Design review: a nanobody against a bacterial DUF2283 domain-containing protein

The target is a DUF2283 domain-containing protein from Bacteria, and its sequence is: MRITYDPEADALYIALRDVPAVDGIDIEEGVSVDIDKDGHIIGIEILDASERLTPEELVNVSYENLLLAATEVP
The binder is a nanobody, numbered here sequentially along its chain, and its starting sequence is: QVQLQESGGGLVQAGGSLRLSCKASGIILSRFTMTWYRQAPGKERELVALIMPGGLSKTVDSVKGRFTISRDNVQNTVYLEMNNLKPEDTAVYYCNAKIPGTLEEYWGQGTQVTVSS

Here is the predicted structure of the unmutated complex.
């Protein structure tokens, strides 16, 4: 999974799979979901990202896999 | 080998129209954000319009309502339709292809658009 912010375009892309899109589905103004030939979601397109997220939110992504944390002891 | 080839530029009177084409080979357009840039003499290159892999598109405010970006995935070609052209639109127009989330980027050689008053 890759997340890209292009500051020149003010465009955020969330790539779930590295395959070609065959179509996009508009969710709201400036936001769409990319689908493959079988109708599976492969990416999310977001325009005007700086109007939706703060500068800190644009540069910081947190990913926590709770399965990996399941064996930790205090 | 990846190639982007722009065409459709030329000399046009103010108020006129042109359609630029960017024919791509060696890539699948729907993996890329395709962008038109322009550079006028003595100025920095500027973004004009883009279309994302799934088809979401945008134009900058200075050309909004006059320019339209579109894509034909069968012809592997991106278009920039330019209407109501003004002398300040005079520039070399470049096609750019960039895979979101990577440093993979390709540029065309550019096509000249000259708008006379």
């Amino acid at each position: 999974m890759r997340i890209t912010y292009d500051p020149e375009a003010d465009a955020l892309y969330i790539a779930l799979r590295d395959v070609p899109a065959v179509d996009g589905i508009d969710i709201e103004e400036g936001v769409s979901v990319d689908i493959d030939k079988d109708g599976h979601i492969i990416g999310i397109e977001i325009l005007d990202a700086s109007e939706r997220l703060t500068p800190e939110e644009l540069v910081n992504v947190s990913y926590e896999n709770l399965l990996l944390a399941a064996t930790e002891v205090p | 080998q990846v190639q982007l080839q722009e065409s459709g530029g030329g000399l046009v009177q103010a108020g006129g129209s042109l359609r630029l084409s960017c024919k791509a080979s060696g890539i699948i357009l729907s993996r890329f954000t395709m962008t038109w840039y322009r550079q006028a003499p003595g100025k920095e290159r500027e973004l004009v319009a883009l279309i994302m892999p799934g088809g979401l598109s945008k134009t900058v405010d200075s050309v909004k309502g006059r320019f339209t970006i579109s894509r034909d995935n069968v012809q592997n070609t991106v278009y920039l339709e330019m209407n109501n052209l003004k002398p300040e639109d005079t520039a070399v127009y470049y096609c750019n292809a960039k895979i979101p989330g990577t440093l993979e980027e390709y540029w065309g050689q550019g096509t000249q658009v000259t708008v006379s008053s």
Every structure and every verdict on binding below is computed; no measured affinity stands behind any of them.

The first mutant carries three edits to the starting design: p.Ile28Ala in CDR1, p.Leu50Asp in CDR2 and p.Thr102Ser in CDR3. In the start, the binder's Ile28 rests on target Pro20, Leu50 rests on target Ala9, and Thr102 only grazes target Arg2. What the three edits produce together, where the target is concerned, is weaker predicted binding. The mutant's modelled pose is too uncertain to read contacts from. A likely factor is the charged Asp50 replacing a greasy side chain beside Ala9, but the edits are not separated. The starting design stays the best so far.

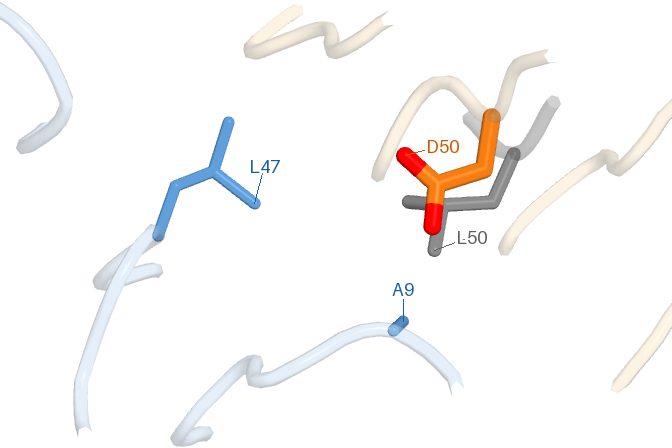
Close-up of p.Leu50Asp, with the old side chain in gray, the new one in orange and target residues Ala9 and Leu47 in blue. The close-ups each come from a single predicted structure, whose polar contacts are dashed; only those that persist from model to model count as bonds in the text.

The next mutant has one edit, p.Ser30Gly, in CDR1. The serine's side chain hydrogen-bonds to the backbone of target Ala21 and also packs against that residue. Following p.Ser30Gly, the complex with the target is predicted to be far more stable. Gly30 now meets Ala21 through a backbone-to-backbone hydrogen bond. Losing the small polar side chain may allow that closer approach, though the contacts alone hardly account for so large a gain. Gly30 is carried forward in the new best design so far.

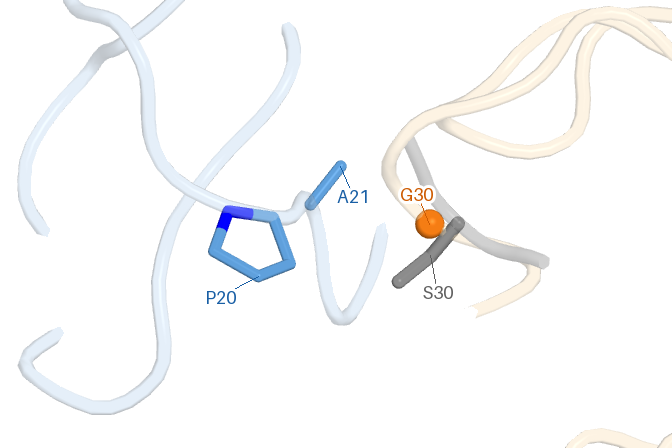
Close-up of p.Ser30Gly, with target residues Pro20 and Ala21.

On that background come p.Arg31Met in CDR1, p.Gly55Phe in CDR2 and p.Gly101Tyr in CDR3. Arg31 forms a salt bridge with target Asp18 and lies on Val19 and Pro20; Gly55 is only just in reach of Glu45; Gly101 gives a backbone hydrogen bond to Thr4. Consider the three edits together, which tend, by prediction, to leave binding alone. Met31 stays on Asp18, Val19 and Pro20 without the charge pairing, Phe55 reaches Asp23, and Tyr101 covers Arg2, Tyr13, Ala15 and Asp18, with hydrogen bonds to Arg2 and Asp18. Pro53 loses its contact with Tyr13. The new contacts may simply offset the lost ones. None of the edits is kept.

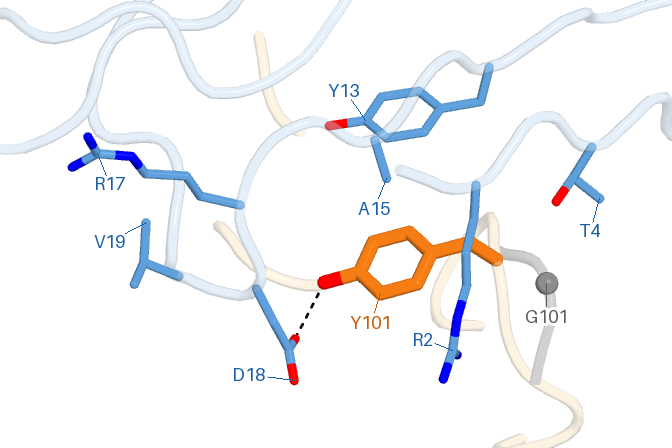
Close-up of p.Gly101Tyr in the triple mutant, with target residues Arg2, Tyr13, Ala15 and Asp18 among those drawn.

The following mutant makes p.Gly101Tyr alone, again replacing the glycine whose backbone bonds to target Thr4. Predicted binding of this binder to the target, given p.Gly101Tyr, stays level. Tyr101 makes the same contacts as in the triple mutant, and the binder's Lys98 gains a salt bridge with target Asp6. The added aromatic surface looks useful, yet the prediction shows no net benefit, and the contacts do not say why. Gly101 remains in the best design so far.

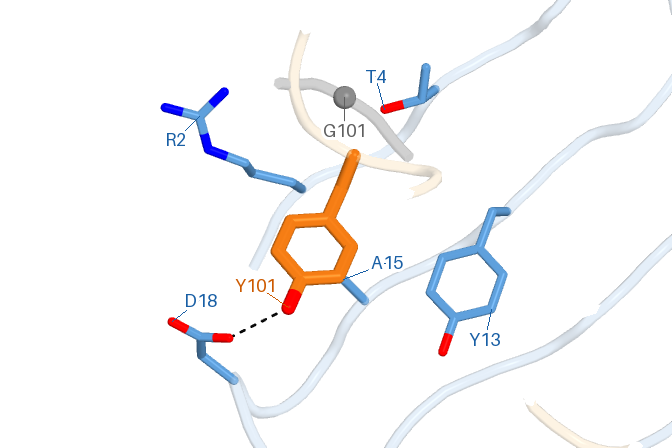
Close-up of p.Gly101Tyr as a single edit, with target residues Arg2, Thr4, Tyr13, Ala15 and Asp18.

Three edits come next: p.Arg31Ile in CDR1, p.Pro53Phe in CDR2 and p.Pro100Leu in CDR3. Arg31 pairs with target Asp18, while Pro53 and Pro100 both sit against target Tyr13. With these edits, the predicted hold of the binder on the target loosens greatly. No dependable pose emerges, so the new contacts are unknown. Isoleucine cannot pair with Asp18, which may contribute, but the blame cannot be divided among the three. The best design so far is unchanged.

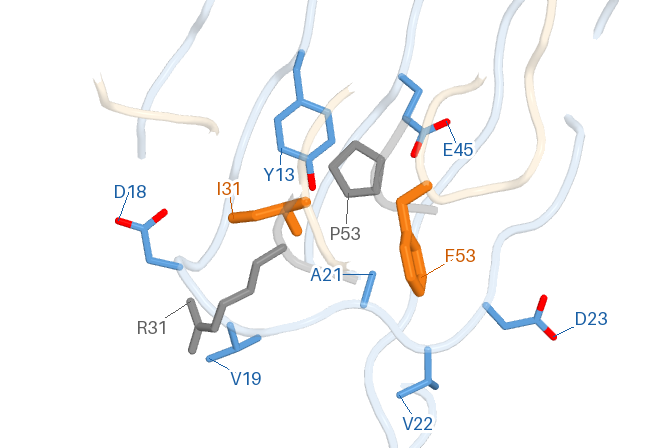
Close-up of p.Pro53Phe and p.Arg31Ile, with target residues Tyr13, Asp18, Val19 and Glu45 among those drawn.

Another triple mutant combines p.Arg31Met, p.Pro100Val and p.Gly101Tyr. The old residues are the arginine paired with Asp18, the proline against Tyr13, and the glycine bonded through its backbone to Thr4. What this combination produces, where the target is concerned, is tighter predicted binding. Met31 rests on Pro20; Val100 keeps Tyr13 and adds a backbone hydrogen bond to Thr4; Tyr101 packs on Arg2, Ala15 and Asp18, and its side chain bonds to the backbone of Val19. Lys98 now pairs with both Asp6 and Glu8, though Tyr37 and Leu47 lose packing on Glu8. The extra contacts around CDR3 plausibly help, but the credit belongs to the set. All three edits are carried forward.

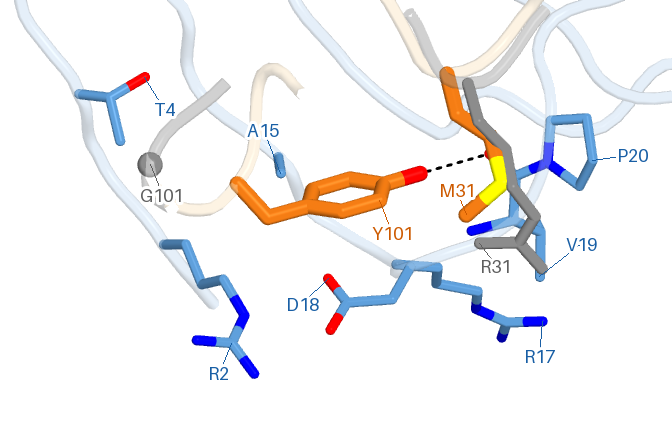
Close-up of p.Gly101Tyr and p.Arg31Met, with target residues Arg2, Ala15, Asp18, Val19 and Pro20 among those drawn.

From this new best design, the next mutant takes p.Leu56Phe in CDR2 with p.Tyr101Asp and p.Leu103Glu in CDR3. Leu56 packs on Gly30, Val31, Glu45 and Leu47 of the target and gives Glu45 a backbone hydrogen bond; Tyr101 has the contacts just described; Leu103 lies on Thr4 and Asp6. Following these edits, the complex with the target is predicted to be far less stable. The pose cannot be trusted in detail. Two new acids near target Asp18 and Asp6 would be expected to repel, though no single edit is isolated. None is kept.

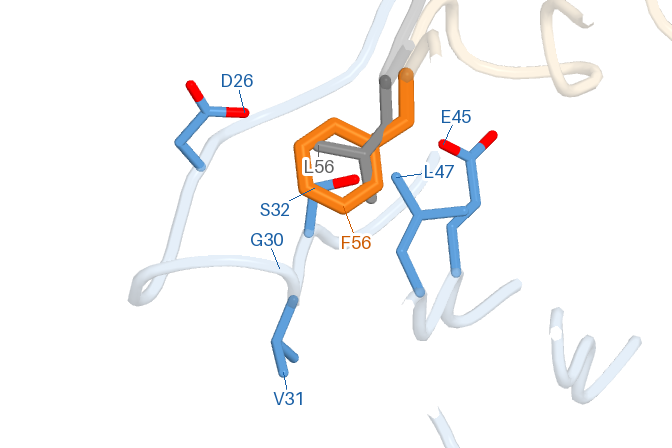
Close-up of p.Leu56Phe, with target residues Gly30, Val31, Glu45 and Leu47 among those drawn.

A single edit follows in CDR3, p.Ile99Leu, at a residue with no steady contact with the target. Consider p.Ile99Leu, which tends to improve binding in the prediction. Leu99 has no steady target contact either, so the interface offers no explanation; a subtle effect on the loop is possible but not shown. Leu99 joins the best design so far.

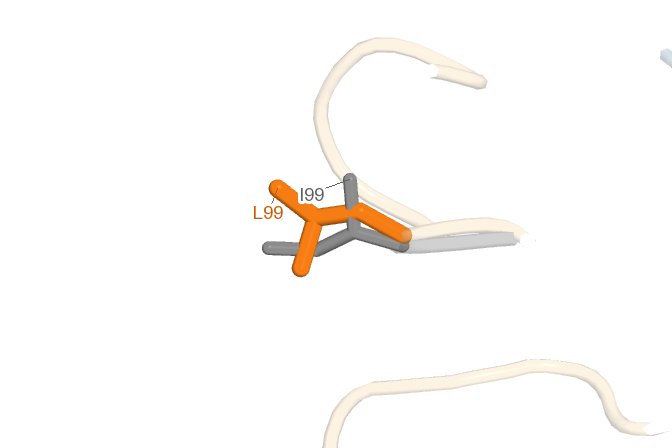
Close-up of p.Ile99Leu, where no target residue lies close enough to be drawn.

Next is p.Tyr101Arg, replacing the tyrosine that packs on target Arg2, Ala15 and Asp18 and bonds to the backbone of Val19. Predicted binding of this binder to the target, given p.Tyr101Arg, drops. Arg101 covers the same three residues and gains a salt bridge with Asp18, but it also brings its positive charge close to that of Arg2, a probable cost. The bond to Val19 and the Lys98 pairing with Glu8 are lost too. Tyr101 stays.

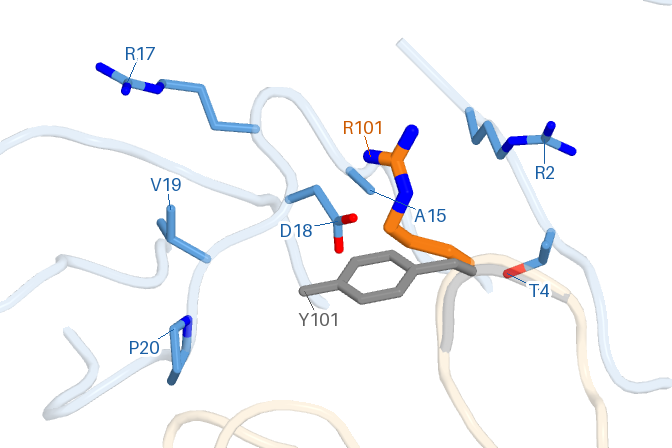
Close-up of p.Tyr101Arg, with target residues Arg2, Ala15, Asp18 and Val19 among those drawn.

One position earlier, p.Val100Trp replaces a valine that packs on target Tyr13 and hydrogen-bonds through its backbone to Thr4. With p.Val100Trp, the predicted hold of the binder on the target loosens greatly. Trp100 keeps both contacts and spreads over Arg2, Ala15 and Asp18, while Tyr101 loses Ala15 and its bond to Val19. The bulky ring probably crowds its neighbor out. Val100 stays.

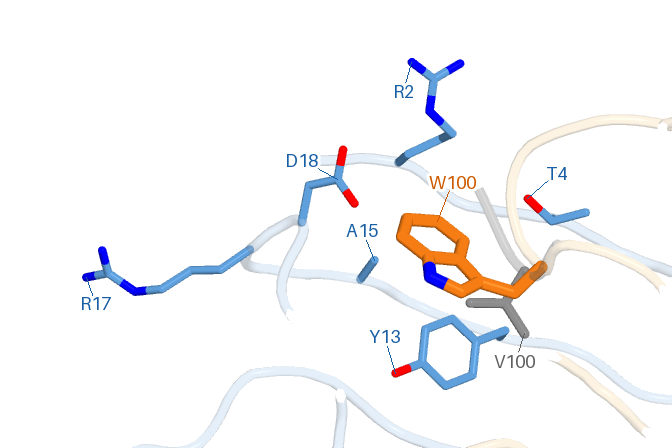
Close-up of p.Val100Trp, with target residues Arg2, Thr4, Tyr13, Ala15 and Asp18 among those drawn.

In CDR2, p.Gly54Pro changes a glycine that shares a backbone-to-backbone hydrogen bond with target Gly24 and gives another to Glu45. What p.Gly54Pro produces, where the target is concerned, is much weaker predicted binding. Pro54 packs on Ala21, Asp23, Gly24 and Asp34, but both hydrogen bonds vanish. Proline has no backbone N-H to donate, which likely matters here. Gly54 stays.

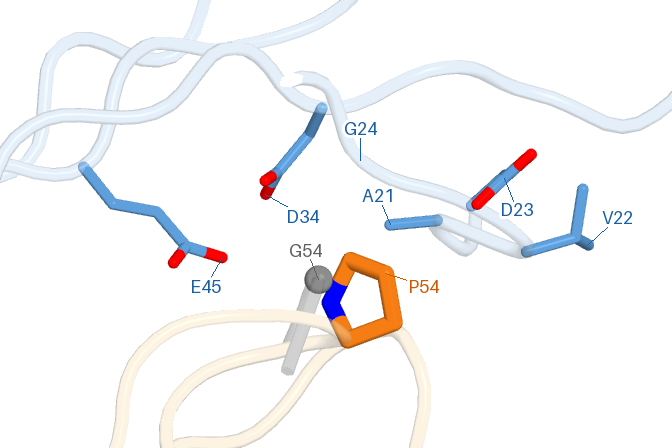
Close-up of p.Gly54Pro, with target residues Ala21, Asp23, Gly24, Asp34 and Glu45 among those drawn.

Two positions along, p.Leu56Trp replaces the leucine seated among Gly30, Val31, Glu45 and Leu47. Following p.Leu56Trp, the complex with the target is predicted to be far less stable. Trp56 keeps only Leu47 and loses the backbone bond to Glu45; nearby, Met52 comes off Tyr13 and Lys58 off Leu47. The side chain is probably too large for this spot. Leu56 stays.

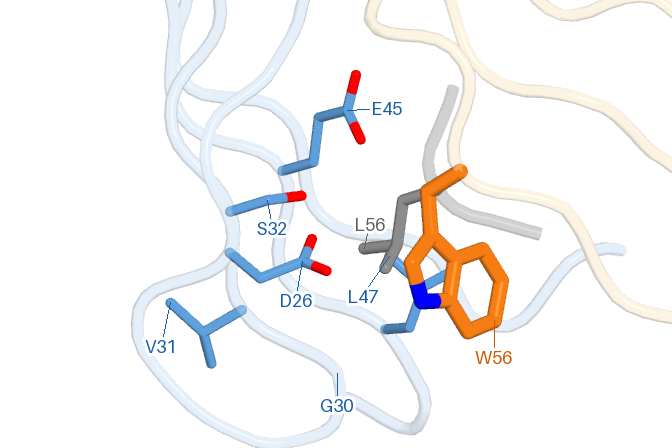
Close-up of p.Leu56Trp, with target residues Gly30, Val31, Glu45 and Leu47 among those drawn.

The next mutant is p.Pro53Arg, also in CDR2, where the proline rests on target Tyr13. Consider p.Pro53Arg, which tends to worsen binding severely, as predicted. Yet Arg53 gains much: a salt bridge with Asp34, hydrogen bonds to Tyr13 and to the backbones of Arg17, Val19 and Ile42, and a backbone bond to Glu45. Meanwhile Lys98 loses Glu8 and Tyr101 loses Val19. Those losses may count, but the contacts do not really explain so poor a result. Pro53 stays.

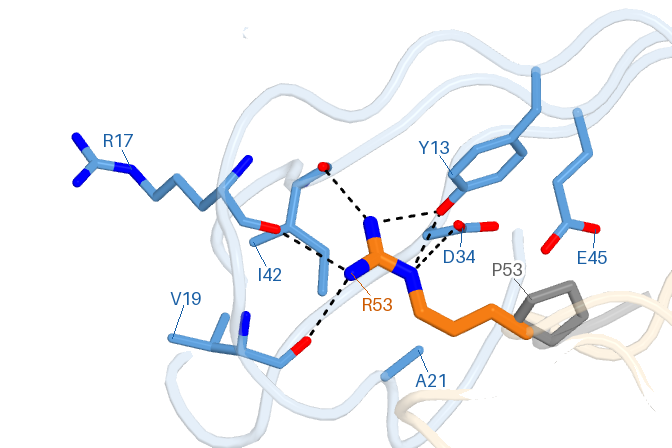
Close-up of p.Pro53Arg, with target residues Tyr13, Val19, Asp34, Ile42 and Glu45 among those drawn.

Three edits are then combined: p.Gly30Asp in CDR1, p.Leu56Tyr in CDR2 and p.Tyr101Phe in CDR3. They alter the backbone partner of Ala21, the leucine on Val31 and Leu47, and the tyrosine bonded to Val19. Predicted binding of this binder to the target, given these edits, drops sharply. No reliable pose is available. Phenylalanine lacks the hydroxyl needed for tyrosine's hydrogen bond, one plausible loss among three unseparated changes. None is kept.

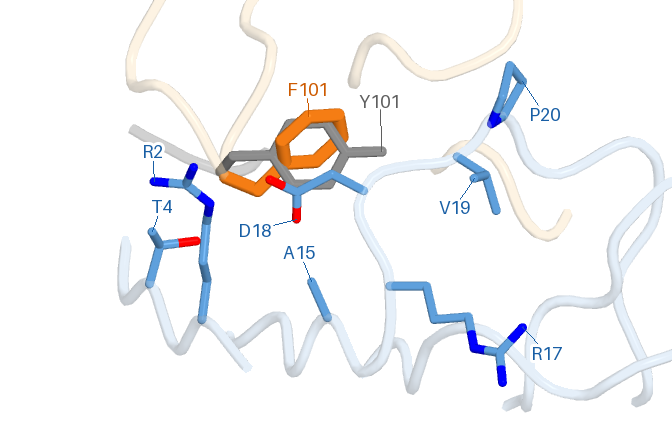
Close-up of p.Tyr101Phe, laid onto the earlier design's pose, with target residues Arg2, Ala15, Asp18 and Val19 among those drawn.

Another CDR2 mutant joins p.Pro53Leu, p.Gly54Lys and p.Lys58Arg. Pro53 touches Tyr13, Gly54 bonds to Gly24 and Glu45, and Lys58 packs on Leu47, pairs with Asp48 and bonds to the backbone of Ala9. With these edits, the predicted hold of the binder on the target loosens greatly. Leu53 reaches Tyr13, Ala21 and Asp34; Lys54 packs on Ala21, Val22 and Asp23; Arg58 keeps its polar contacts but not Leu47. The lost bond between Gly54 and Gly24 may weigh on the result, though the edits share it. The best design so far stands.

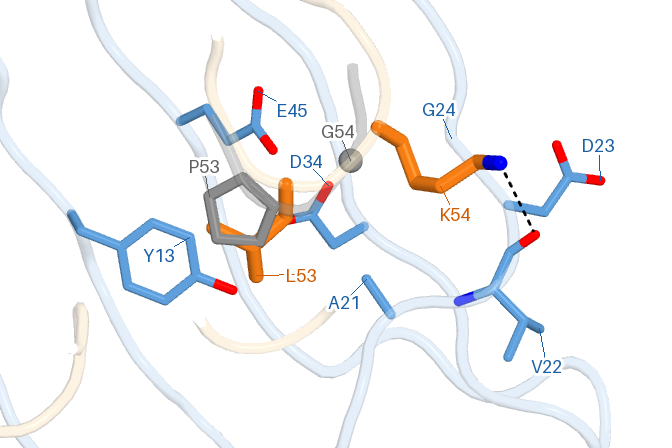
Close-up of p.Gly54Lys and p.Pro53Leu, with target residues Tyr13, Ala21, Asp23, Gly24 and Glu45 among those drawn.

The same loop then takes p.Leu50Gln, p.Gly54His and p.Leu56Ile together, at the residues that meet Ala9, that bond to Gly24 and Glu45, and that pack on Val31 and Leu47. What they produce, where the target is concerned, is much weaker predicted binding. The pose is again too uncertain to interpret. Polar Gln50 suits Ala9 less well than leucine, a possible part of a shared effect. None is kept.

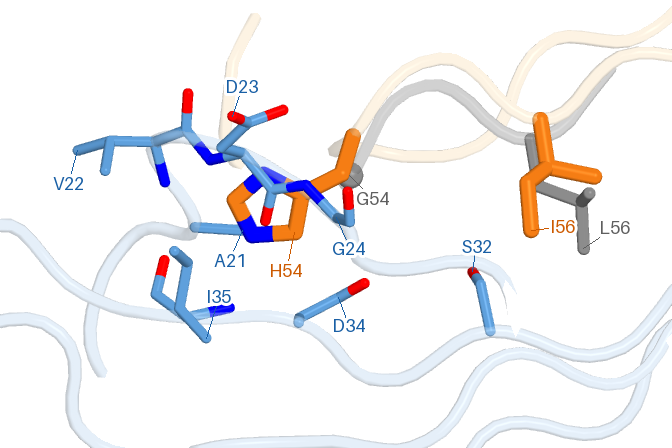
Close-up of p.Leu56Ile and p.Gly54His, laid onto the earlier design's pose, with target residues Ala21, Asp23, Gly24 and Asp34 among those drawn.

Finally, p.Leu56Ile is made alone. Following p.Leu56Ile, the complex with the target is predicted to be less stable. Ile56 still packs on Gly30, Val31, Glu45 and Leu47, but its backbone bond to Glu45 is gone, and Lys58 no longer packs on Leu47. Those losses may explain the drop, since isoleucine is as greasy as leucine. Leu56 stays.

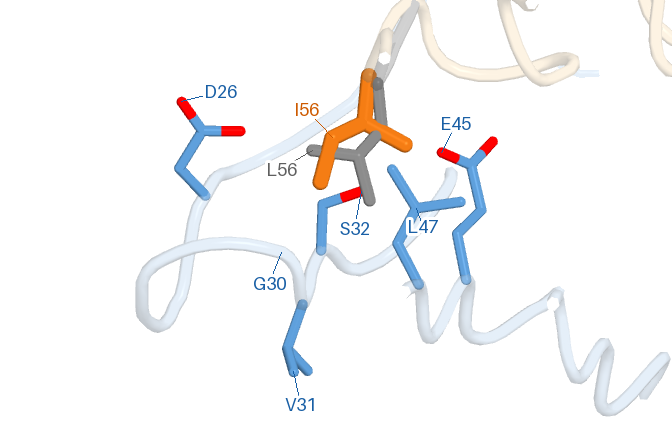
Close-up of p.Leu56Ile, with target residues Gly30, Val31, Glu45 and Leu47 among those drawn.

The overall best is therefore the design carrying p.Ser30Gly, p.Arg31Met, p.Ile99Leu, p.Pro100Val and p.Gly101Tyr, predicted to bind far better than the start: QVQLQESGGGLVQAGGSLRLSCKASGIILGMFTMTWYRQAPGKERELVALIMPGGLSKTVDSVKGRFTISRDNVQNTVYLEMNNLKPEDTAVYYCNAKLVYTLEEYWGQGTQVTVSS

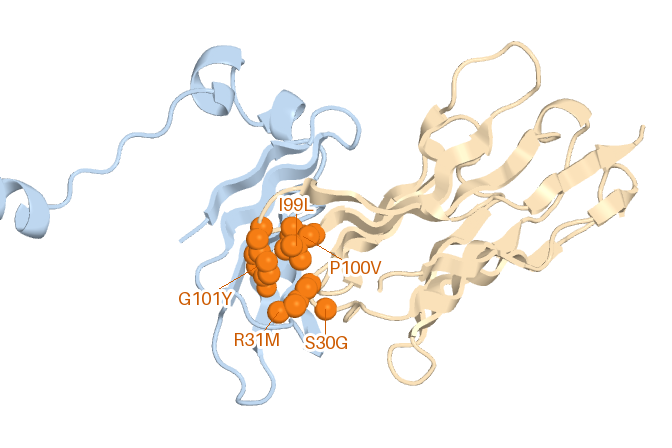
The whole final complex, with the target in pale blue, the binder in pale orange and the side chains that differ from the start as orange spheres.

For this target, the predictions favor a binder that holds two regions at once. In CDR2, they favor leucine at 56 against Val31 and Leu47: tryptophan and isoleucine each fare worse alone, and phenylalanine and tyrosine appear only in failing combinations. They favor glycine at 54, bonded through its backbone to Gly24 and Glu45; proline alone is costly, and lysine and histidine fail in company. Proline at 53 is also best left, since arginine fares badly despite its many contacts. Leu50 on Ala9 and Lys58 beside Asp48 look worth keeping, though their replacements were never tested alone.

In CDR3, the predictions favor a modest greasy residue at 100 and tyrosine at 101, with the caution that tyrosine alone brought no gain and valine was never isolated. Tryptophan at 100 and arginine at 101 are better avoided, the latter perhaps because of Arg2. Lys98 suits the acidic pair Asp6 and Glu8, and Leu103 suits Thr4 and Asp6, though only a combined mutant touches Leu103 and none changes Lys98. In CDR1, glycine at 30 has the clearest support, while methionine at 31 is backed only as part of a set. Leucine at 99 helps without touching the target, a reminder that contacts do not explain everything.